Designing a minibinder against a ribosomal protein acetyltransferase

The target is [ribosomal protein bS18]-alanine N-acetyltransferase from Oscillospiraceae.

Target sequence: MTIVPLSEENVQLFSQTAAKILPEAWSFETYQKQLSNSDDISFLALCNGEAAGFISVWCVCGEAEINNIGVLEKFRRMGIAKALFDSAYNAAKAEKWYLEVRESNLGAISFYEKLGFERVGMRKNFYTAPTENAVLMALQPTENGEINDI

Starting binder sequence: SRLSRAELRAERQEAIKRRYWEEHRELDRARERALAEAGPGDRQDVNAAFVEALNELRKRYRKEFEAQ

Predicted starting complex, target first:
Amino acid sequence: MTIVPLSEENVQLFSQTAAKILPEAWSFETYQKQLSNSDDISFLALCNGEAAGFISVWCVCGEAEINNIGVLEKFRRMGIAKALFDSAYNAAKAEKWYLEVRESNLGAISFYEKLGFERVGMRKNFYTAPTENAVLMALQPTENGEINDI
Amino acid sequence: SRLSRAELRAERQEAIKRRYWEEHRELDRARERALAEAGPGDRQDVNAAFVEALNELRKRYRKEFEAQ
């Protein structure tokens, strides 16, 4: 398994991978624009030369947010999502991490809890189609600057 | 008594962070609403507009935060 940053050479493969995972994936052009923005931190996972998953992170002034993370079904349960997060975590060096997730998405919530995220709030009726609350989750790295074991 | 210079700066930085997350949430809600109303061919345009607005918000927030 190889984790690589988003680049001019792989942005087409990255956007194709995201489109397979997310019903509302962004366009190729939108991901291409991310290459020129230093606040965007994205990685592509490759298994045996085949795209397996991706992560998209925003980091501004020491605070990071997971925008999206996903792994293709055939590559699940291989630790790829954790490897993607670890790569983004090491690149961002953020003081604090945030995300929102549908309240009903228990699998994602469990995954984030295993990474060390905690539930810190809720946005009522945040999601549409269907209407659903968002759970707010946060992670604060250790004081010594080392990556937490997950 | 008066807050120190460092304490005043920290308070201003926290206020900026709260404002950023509130505005970010407003953009997220606008995106969700627009996606619910969009036809199949319009959804990528909704996401592109969201990313553009978010990028402008992030630029303003970074500038304001660093000015403290």
């Amino acid at each position: 398994m190889t984790i690589v940053p988003l680049s001019e050479e792989n942005v087409q493969l990255f956007s194709q991978t995201a489109a397979k995972i997310l019903p509302e994936a962004w366009s190729f052009e939108t991901y291409q624009k991310q290459l020129s923005n230093s606040d965007d931190i994205s990685f592509l996972a490759l298994c045996n030369g085949e795209a397996a998953g991706f992560i998209s992170v925003w980091c501004v002034c020491g605070e990071a947010e997971i925008n999206n993370i996903g792994v293709l079904e055939k590559f699940r349960r291989m630790g790829i999502a954790k490897a993607l997060f670890d790569s983004a975590y090491n690149a961002a060096k953020a003081e604090k991490w945030y995300l929102e997730v549908r309240e009903s998405n228990l699998g994602a919530i469990s995954f984030y809890e295993k990474l060390g995220f905690e539930r810190v709030g809720m946005r009522k009726n945040f999601y549409t189609a269907p209407t659903e609350n968002a759970v707010l989750m946060a992670l604060q790295p250790t004081e010594n600057g080392e990556i937490n074991d997950i | 008594s008066r807050l120190s210079r460092a304490e005043l700066r920290a308070e201003r930085q926290e206020a900026i962070k709260r404002r950023y997350w509130e505005e970010h949430r407003e953009l997220d809600r606008a995106r969700e609403r627009a996606l619910a109303e969009a036809g199949p061919g319009d959804r990528q345009d909704v996401n592109a507009a969201f990313v553009e607005a978010l990028n402008e918000l992030r630029k303003r927030y970074r500038k304001e935060f660093e000015a403290q």

Every structure described here, and every gain, loss or neutral effect, is computed rather than measured.

The first mutant changes Arg58 to Thr in helix 2 of the starting binder. The arginine lies against the target's Asp39, Trp58 and Val60 and forms a salt bridge with its Asp40. The edit is predicted to impair binding, so the starting design remains the current lead. No reliable bound structure emerges, but a short, branched threonine may be unable to reach across this patch.

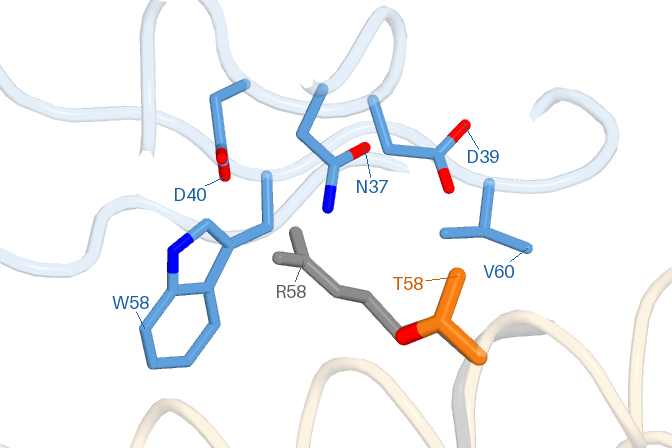
Arg58 to Thr, overlaid on the earlier design's pose, with the old side chain gray, the new one orange, and target residues Asn37, Asp39, Asp40, Trp58 and Val60 blue. Only one of the repeated predictions is pictured each time, with dashes for its possible hydrogen bonds; only those that persist from model to model count as bonds in the text.

Also in helix 2, Arg43 to His replaces a residue that only grazes the target's Glu24. Predicted binding is about the same, and the edit is not kept. The histidine rests against Glu24 and hydrogen bonds to the backbone of target Pro23, but these contacts appear to bring no net gain.

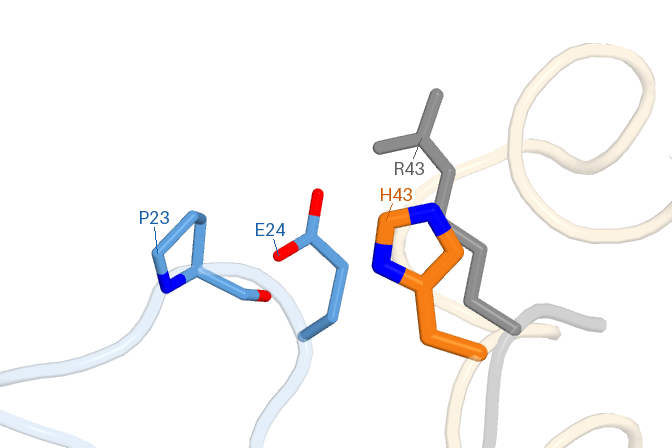
Arg43 to His, with target residues Pro23 and Glu24.

The next mutant combines Gln44 to Ile with Arg58 to Tyr. Gln44, in helix 2, touches the target's Ser27, while Arg58 covers the patch around target Asp39 and Val60. Together the edits are predicted to impair binding severely, and both are dropped. The mutant cannot be placed with confidence. Lost polarity at position 44 or a rigid ring at 58 could each be responsible.

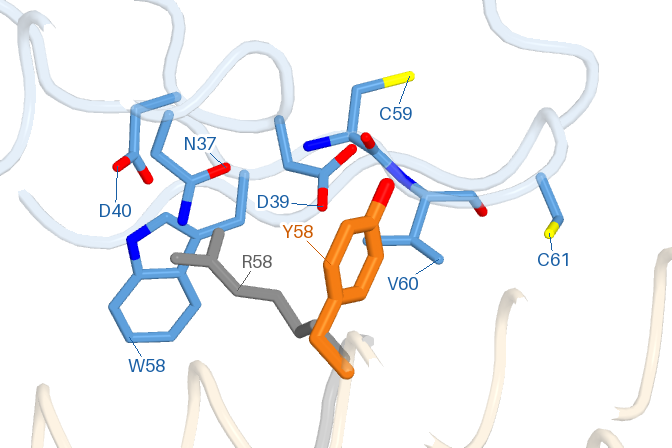
Arg58 to Tyr, overlaid on the earlier design's pose, with target residues Asn37, Asp39, Asp40, Trp58, Cys59, Val60 and Cys61.

Glu32 to Lys, in helix 1, comes with Gln44 to Val. Glu32 leans on the target's Tyr127 and hydrogen bonds with the backbone and side chain of its Thr128, and Gln44 meets its Ser27. The pair is predicted to impair binding and is set aside. The new contacts are uncertain. Lysine cannot accept hydrogen bonds as glutamate does, which may loosen the hold on this loop, though the valine could also contribute.

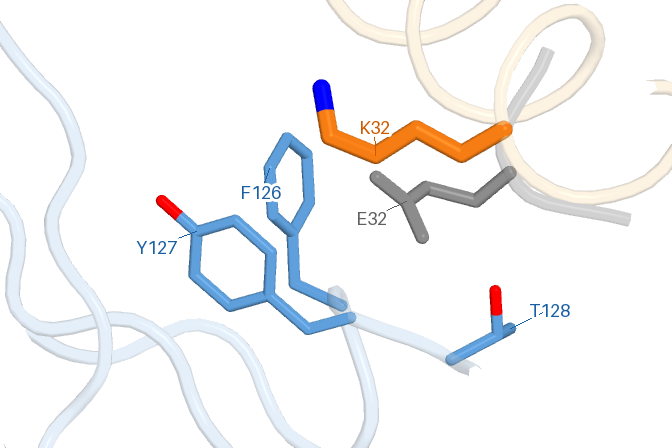
Glu32 to Lys, with target residues Phe126, Tyr127 and Thr128.

Arg58 to Trp returns to the arginine that contacts the target's Asp39, Asp40, Trp58 and Val60. The prediction is impaired binding, and the current lead stands. There is no dependable pose to inspect, but with both threonine and tryptophan disfavored, the site may prefer a slender, flexible side chain with a polar tip.

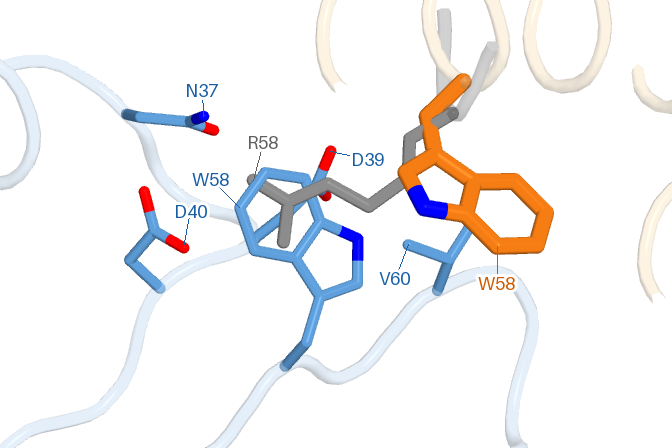
Arg58 to Trp, with target residues Asn37, Asp39, Asp40, Trp58 and Val60.

Arg43 to Asp and Gln44 to Tyr alter neighbors that respectively brush the target's Glu24 and rest on its Ser27. This mutant is predicted to impair binding and is not retained. Its placement is unresolved. Aspartate might be repelled by Glu24, or tyrosine might crowd the target loop, and the two effects cannot be separated.

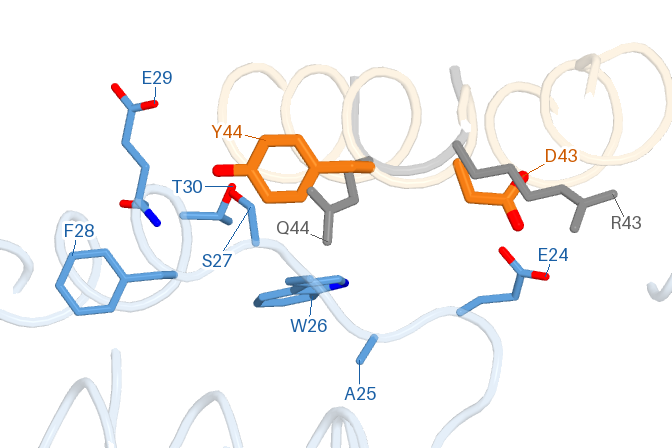
Gln44 to Tyr and Arg43 to Asp, overlaid on the earlier design's pose, with target residues Glu24 through Thr30.

In helix 1, Ala36 to Gly removes the methyl group from a residue in faint contact with the target's Thr128. Binding is predicted to be essentially unchanged, and alanine stays. Glycine makes the same glancing contact, suggesting that the methyl contributes little.

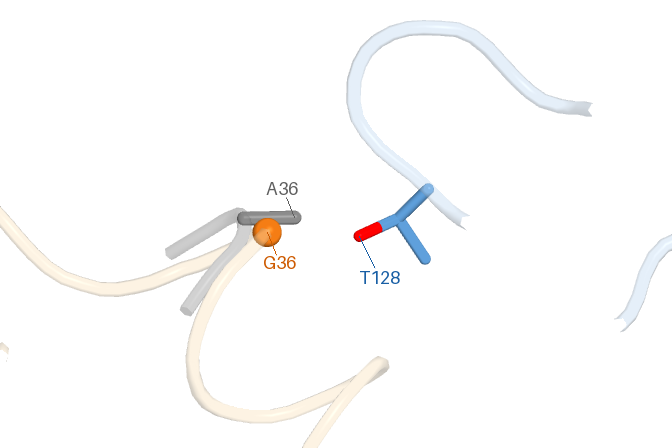
Ala36 to Gly, with target residue Thr128.

Lys17 to Asn changes a helix 1 residue that lies along the target's Glu63 and forms a salt bridge with it. The edit is predicted to impair binding, so lysine is retained. No trustworthy complex is obtained. Asparagine is both shorter and uncharged, and it may simply fall short of the target surface.

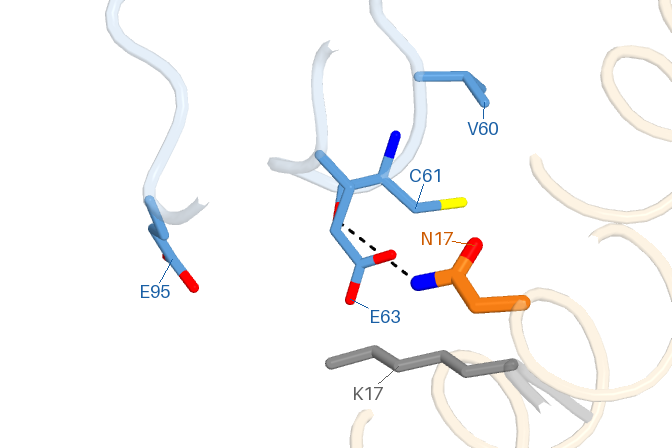
Lys17 to Asn, with target residues Val60, Cys61, Glu63 and Glu95.

Leu8 to Ala and Gln13 to Arg affect early helix 1, where neither original residue keeps contact with the target. The predicted effect is neutral, and neither edit is carried forward. The new residues also form no lasting contact, probably because they lie outside the interface.

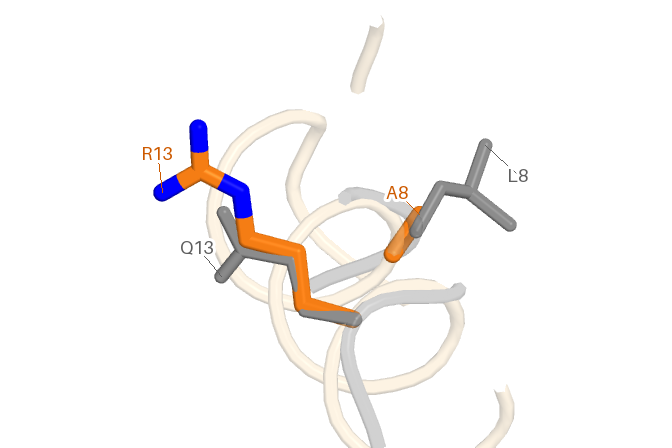
Leu8 to Ala and Gln13 to Arg, with no target residue near enough to draw.

His24 to Lys changes a helix 1 residue that sits against the target's Trp58 and hydrogen bonds to its Glu65. This edit is predicted to improve binding, and the mutant becomes the current lead. Lysine keeps the tryptophan contact and forms a salt bridge with Glu65. Its full positive charge probably suits the glutamate better than a mostly neutral histidine does. Elsewhere, binder Tyr20 now meets target Val60, while binder Arg58 leaves target Trp58 and gains a hydrogen bond to the backbone of target Asp39.

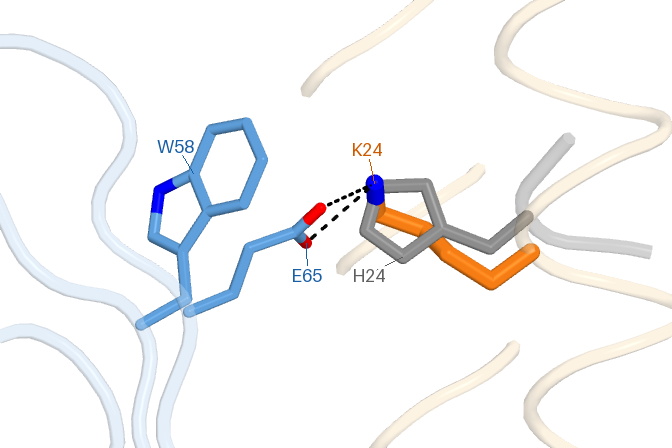
His24 to Lys, with target residues Trp58 and Glu65.

On this background, Arg58 to Gln is paired with Tyr61 to Ser, both in helix 2. The arginine contacts the target's Asp39, Asp40 and Val60, and the tyrosine covers its Val60 and Cys61. The pair is predicted to improve binding greatly, and both edits join Lys24 in the current lead.

Gln58 hydrogen bonds to the target's Asn37 and fits against its Asp39, Trp58 and Val60, so the Asp40 salt bridge appears dispensable. Ser61 only skims the tyrosine's former partners. Binder Asn55 gains a hydrogen bond to target Gln34, and binder Phe50 loses contact with target Trp58. Glutamine matches the idea of a slender polar residue at position 58, but the gain cannot be assigned to either edit alone.

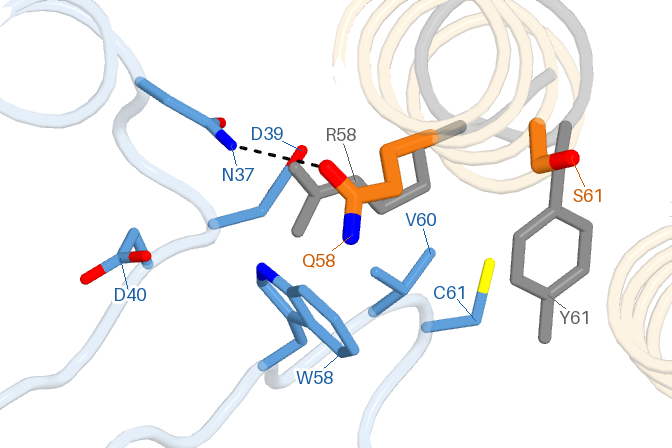
Arg58 to Gln and Tyr61 to Ser, with target residues Asn37, Asp39, Asp40, Trp58, Val60 and Cys61.

Near the end of helix 2, Phe65 to Tyr adds a hydroxyl to a ring that touches the target's Cys61. Predicted binding holds steady, and phenylalanine is kept. Tyrosine makes the same contact, so the shared ring seems sufficient.

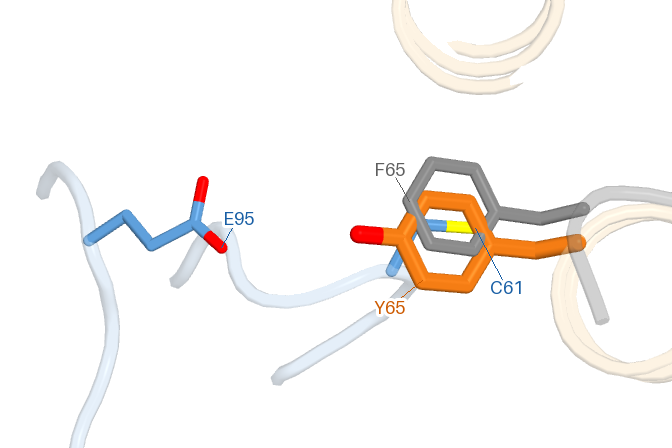
Phe65 to Tyr, with target residues Cys61 and Glu95.

Arg25 to Lys changes a helix 1 residue that lies against the target's Arg123 despite their matching charges. Little change in binding is predicted, and the current lead stays as it is. Lysine still touches Arg123 without the close approach of charges, which suggests that this repulsion costs little.

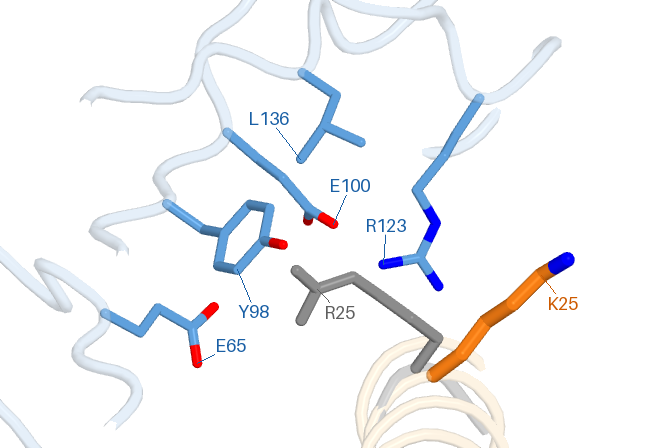
Arg25 to Lys, with target residues Glu65, Tyr98, Glu100, Arg123 and Leu136.

Asn47 to Gln and Leu54 to Val alter helix 2 residues that contact the target's Trp26 and Trp58, respectively. Together they are predicted to improve binding, and both enter the current lead. Each new residue keeps its tryptophan partner. Binder Phe50 regains target Trp58, binder Gln44 hydrogen bonds to the backbone of target Ala25, and binder Arg29 comes near the like charge of target Arg123. The pair may let the helix settle more snugly, though the share of each edit is unknown.

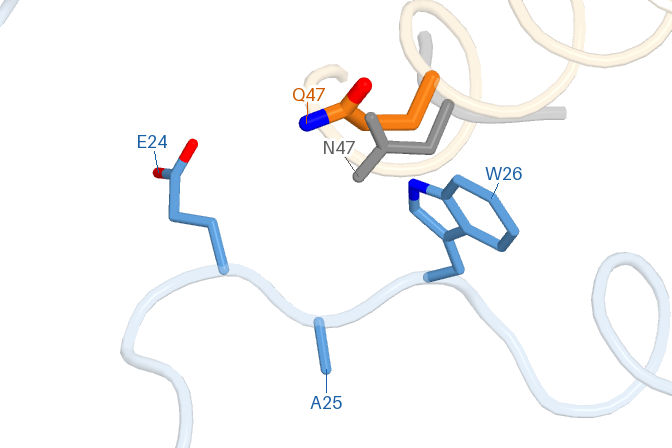
Asn47 to Gln, with target residues Glu24, Ala25 and Trp26.

Another mutant combines Lys17 to Tyr with Val54 to Phe. Lys17 now touches the target's Cys61 and forms salt bridges with its Glu63 and Glu95, while Val54 rests on its Trp58. The edits are predicted to impair binding sharply, and neither is kept. No convincing bound arrangement is found. Either ring might crowd its site, and tyrosine also gives up the positive charge.

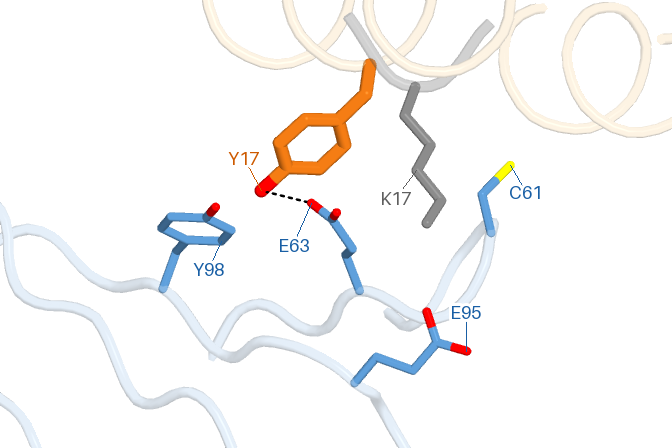
Lys17 to Tyr, with target residues Cys61, Glu63, Glu95 and Tyr98.

Lys17 to Gln comes with Arg29 to Tyr, both in helix 1. The lysine pairs with the target's Glu63 and Glu95, and the arginine sits near its Arg123. Binding is predicted to stay about level, so the edits are not adopted. Gln17 hydrogen bonds to the backbone of target Cys61 and still touches Glu63, while Tyr29 lies against the target's Arg123 and Phe126. Glutamine may have the reach that asparagine lacks, although a gain from the tyrosine could be masking a loss.

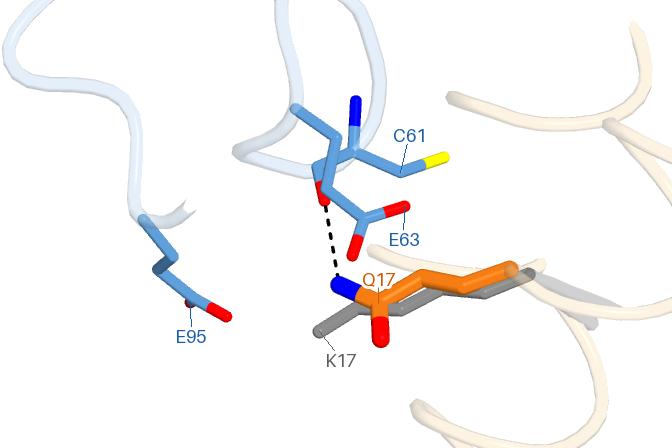
Lys17 to Gln, with target residues Cys61, Glu63 and Glu95.

The best design overall carries His24 to Lys, Asn47 to Gln, Leu54 to Val, Arg58 to Gln and Tyr61 to Ser. Its interface is modelled with confidence, and it is predicted to bind far better than the starting design.

Final binder sequence: SRLSRAELRAERQEAIKRRYWEEKRELDRARERALAEAGPGDRQDVQAAFVEAVNELQKRSRKEFEAQ

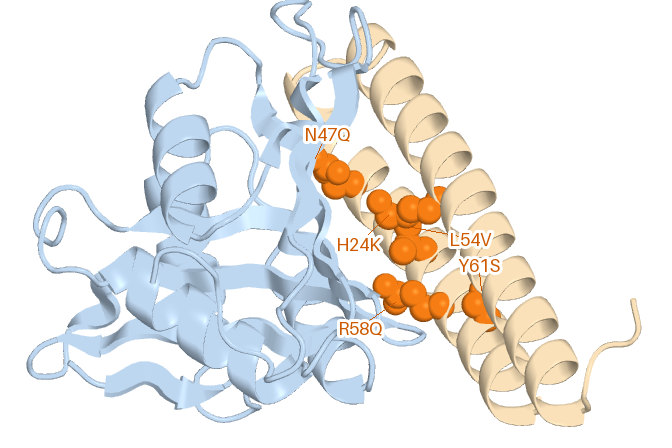
The whole final complex, with the target pale blue, the binder pale orange and the side chains that differ from the start as orange spheres.

On binder helix 1, the predictions favor lysine at position 24, facing the target's Trp58 and Glu65, and a long polar residue such as lysine at 17, facing its Glu63 and Glu95. Binder Trp21, never varied, hydrogen bonds to Glu63, and binder Glu32 holds the target's Thr128 loop. On helix 2, they favor Gln47 against target Trp26 together with a compact Val54, which joins binder Phe50 and Val51 around target Trp58. They also favor a flexible, polar Gln58 reaching target Asn37, paired with a small Ser61.

The predictions argue against threonine or tryptophan at binder position 58 and asparagine at 17. Less certainly, since these edits come only in pairs, they disfavor tyrosine at 17 or 58, phenylalanine at 54, charge reversal at 32 or 43, and branched hydrophobic or aromatic residues at 44.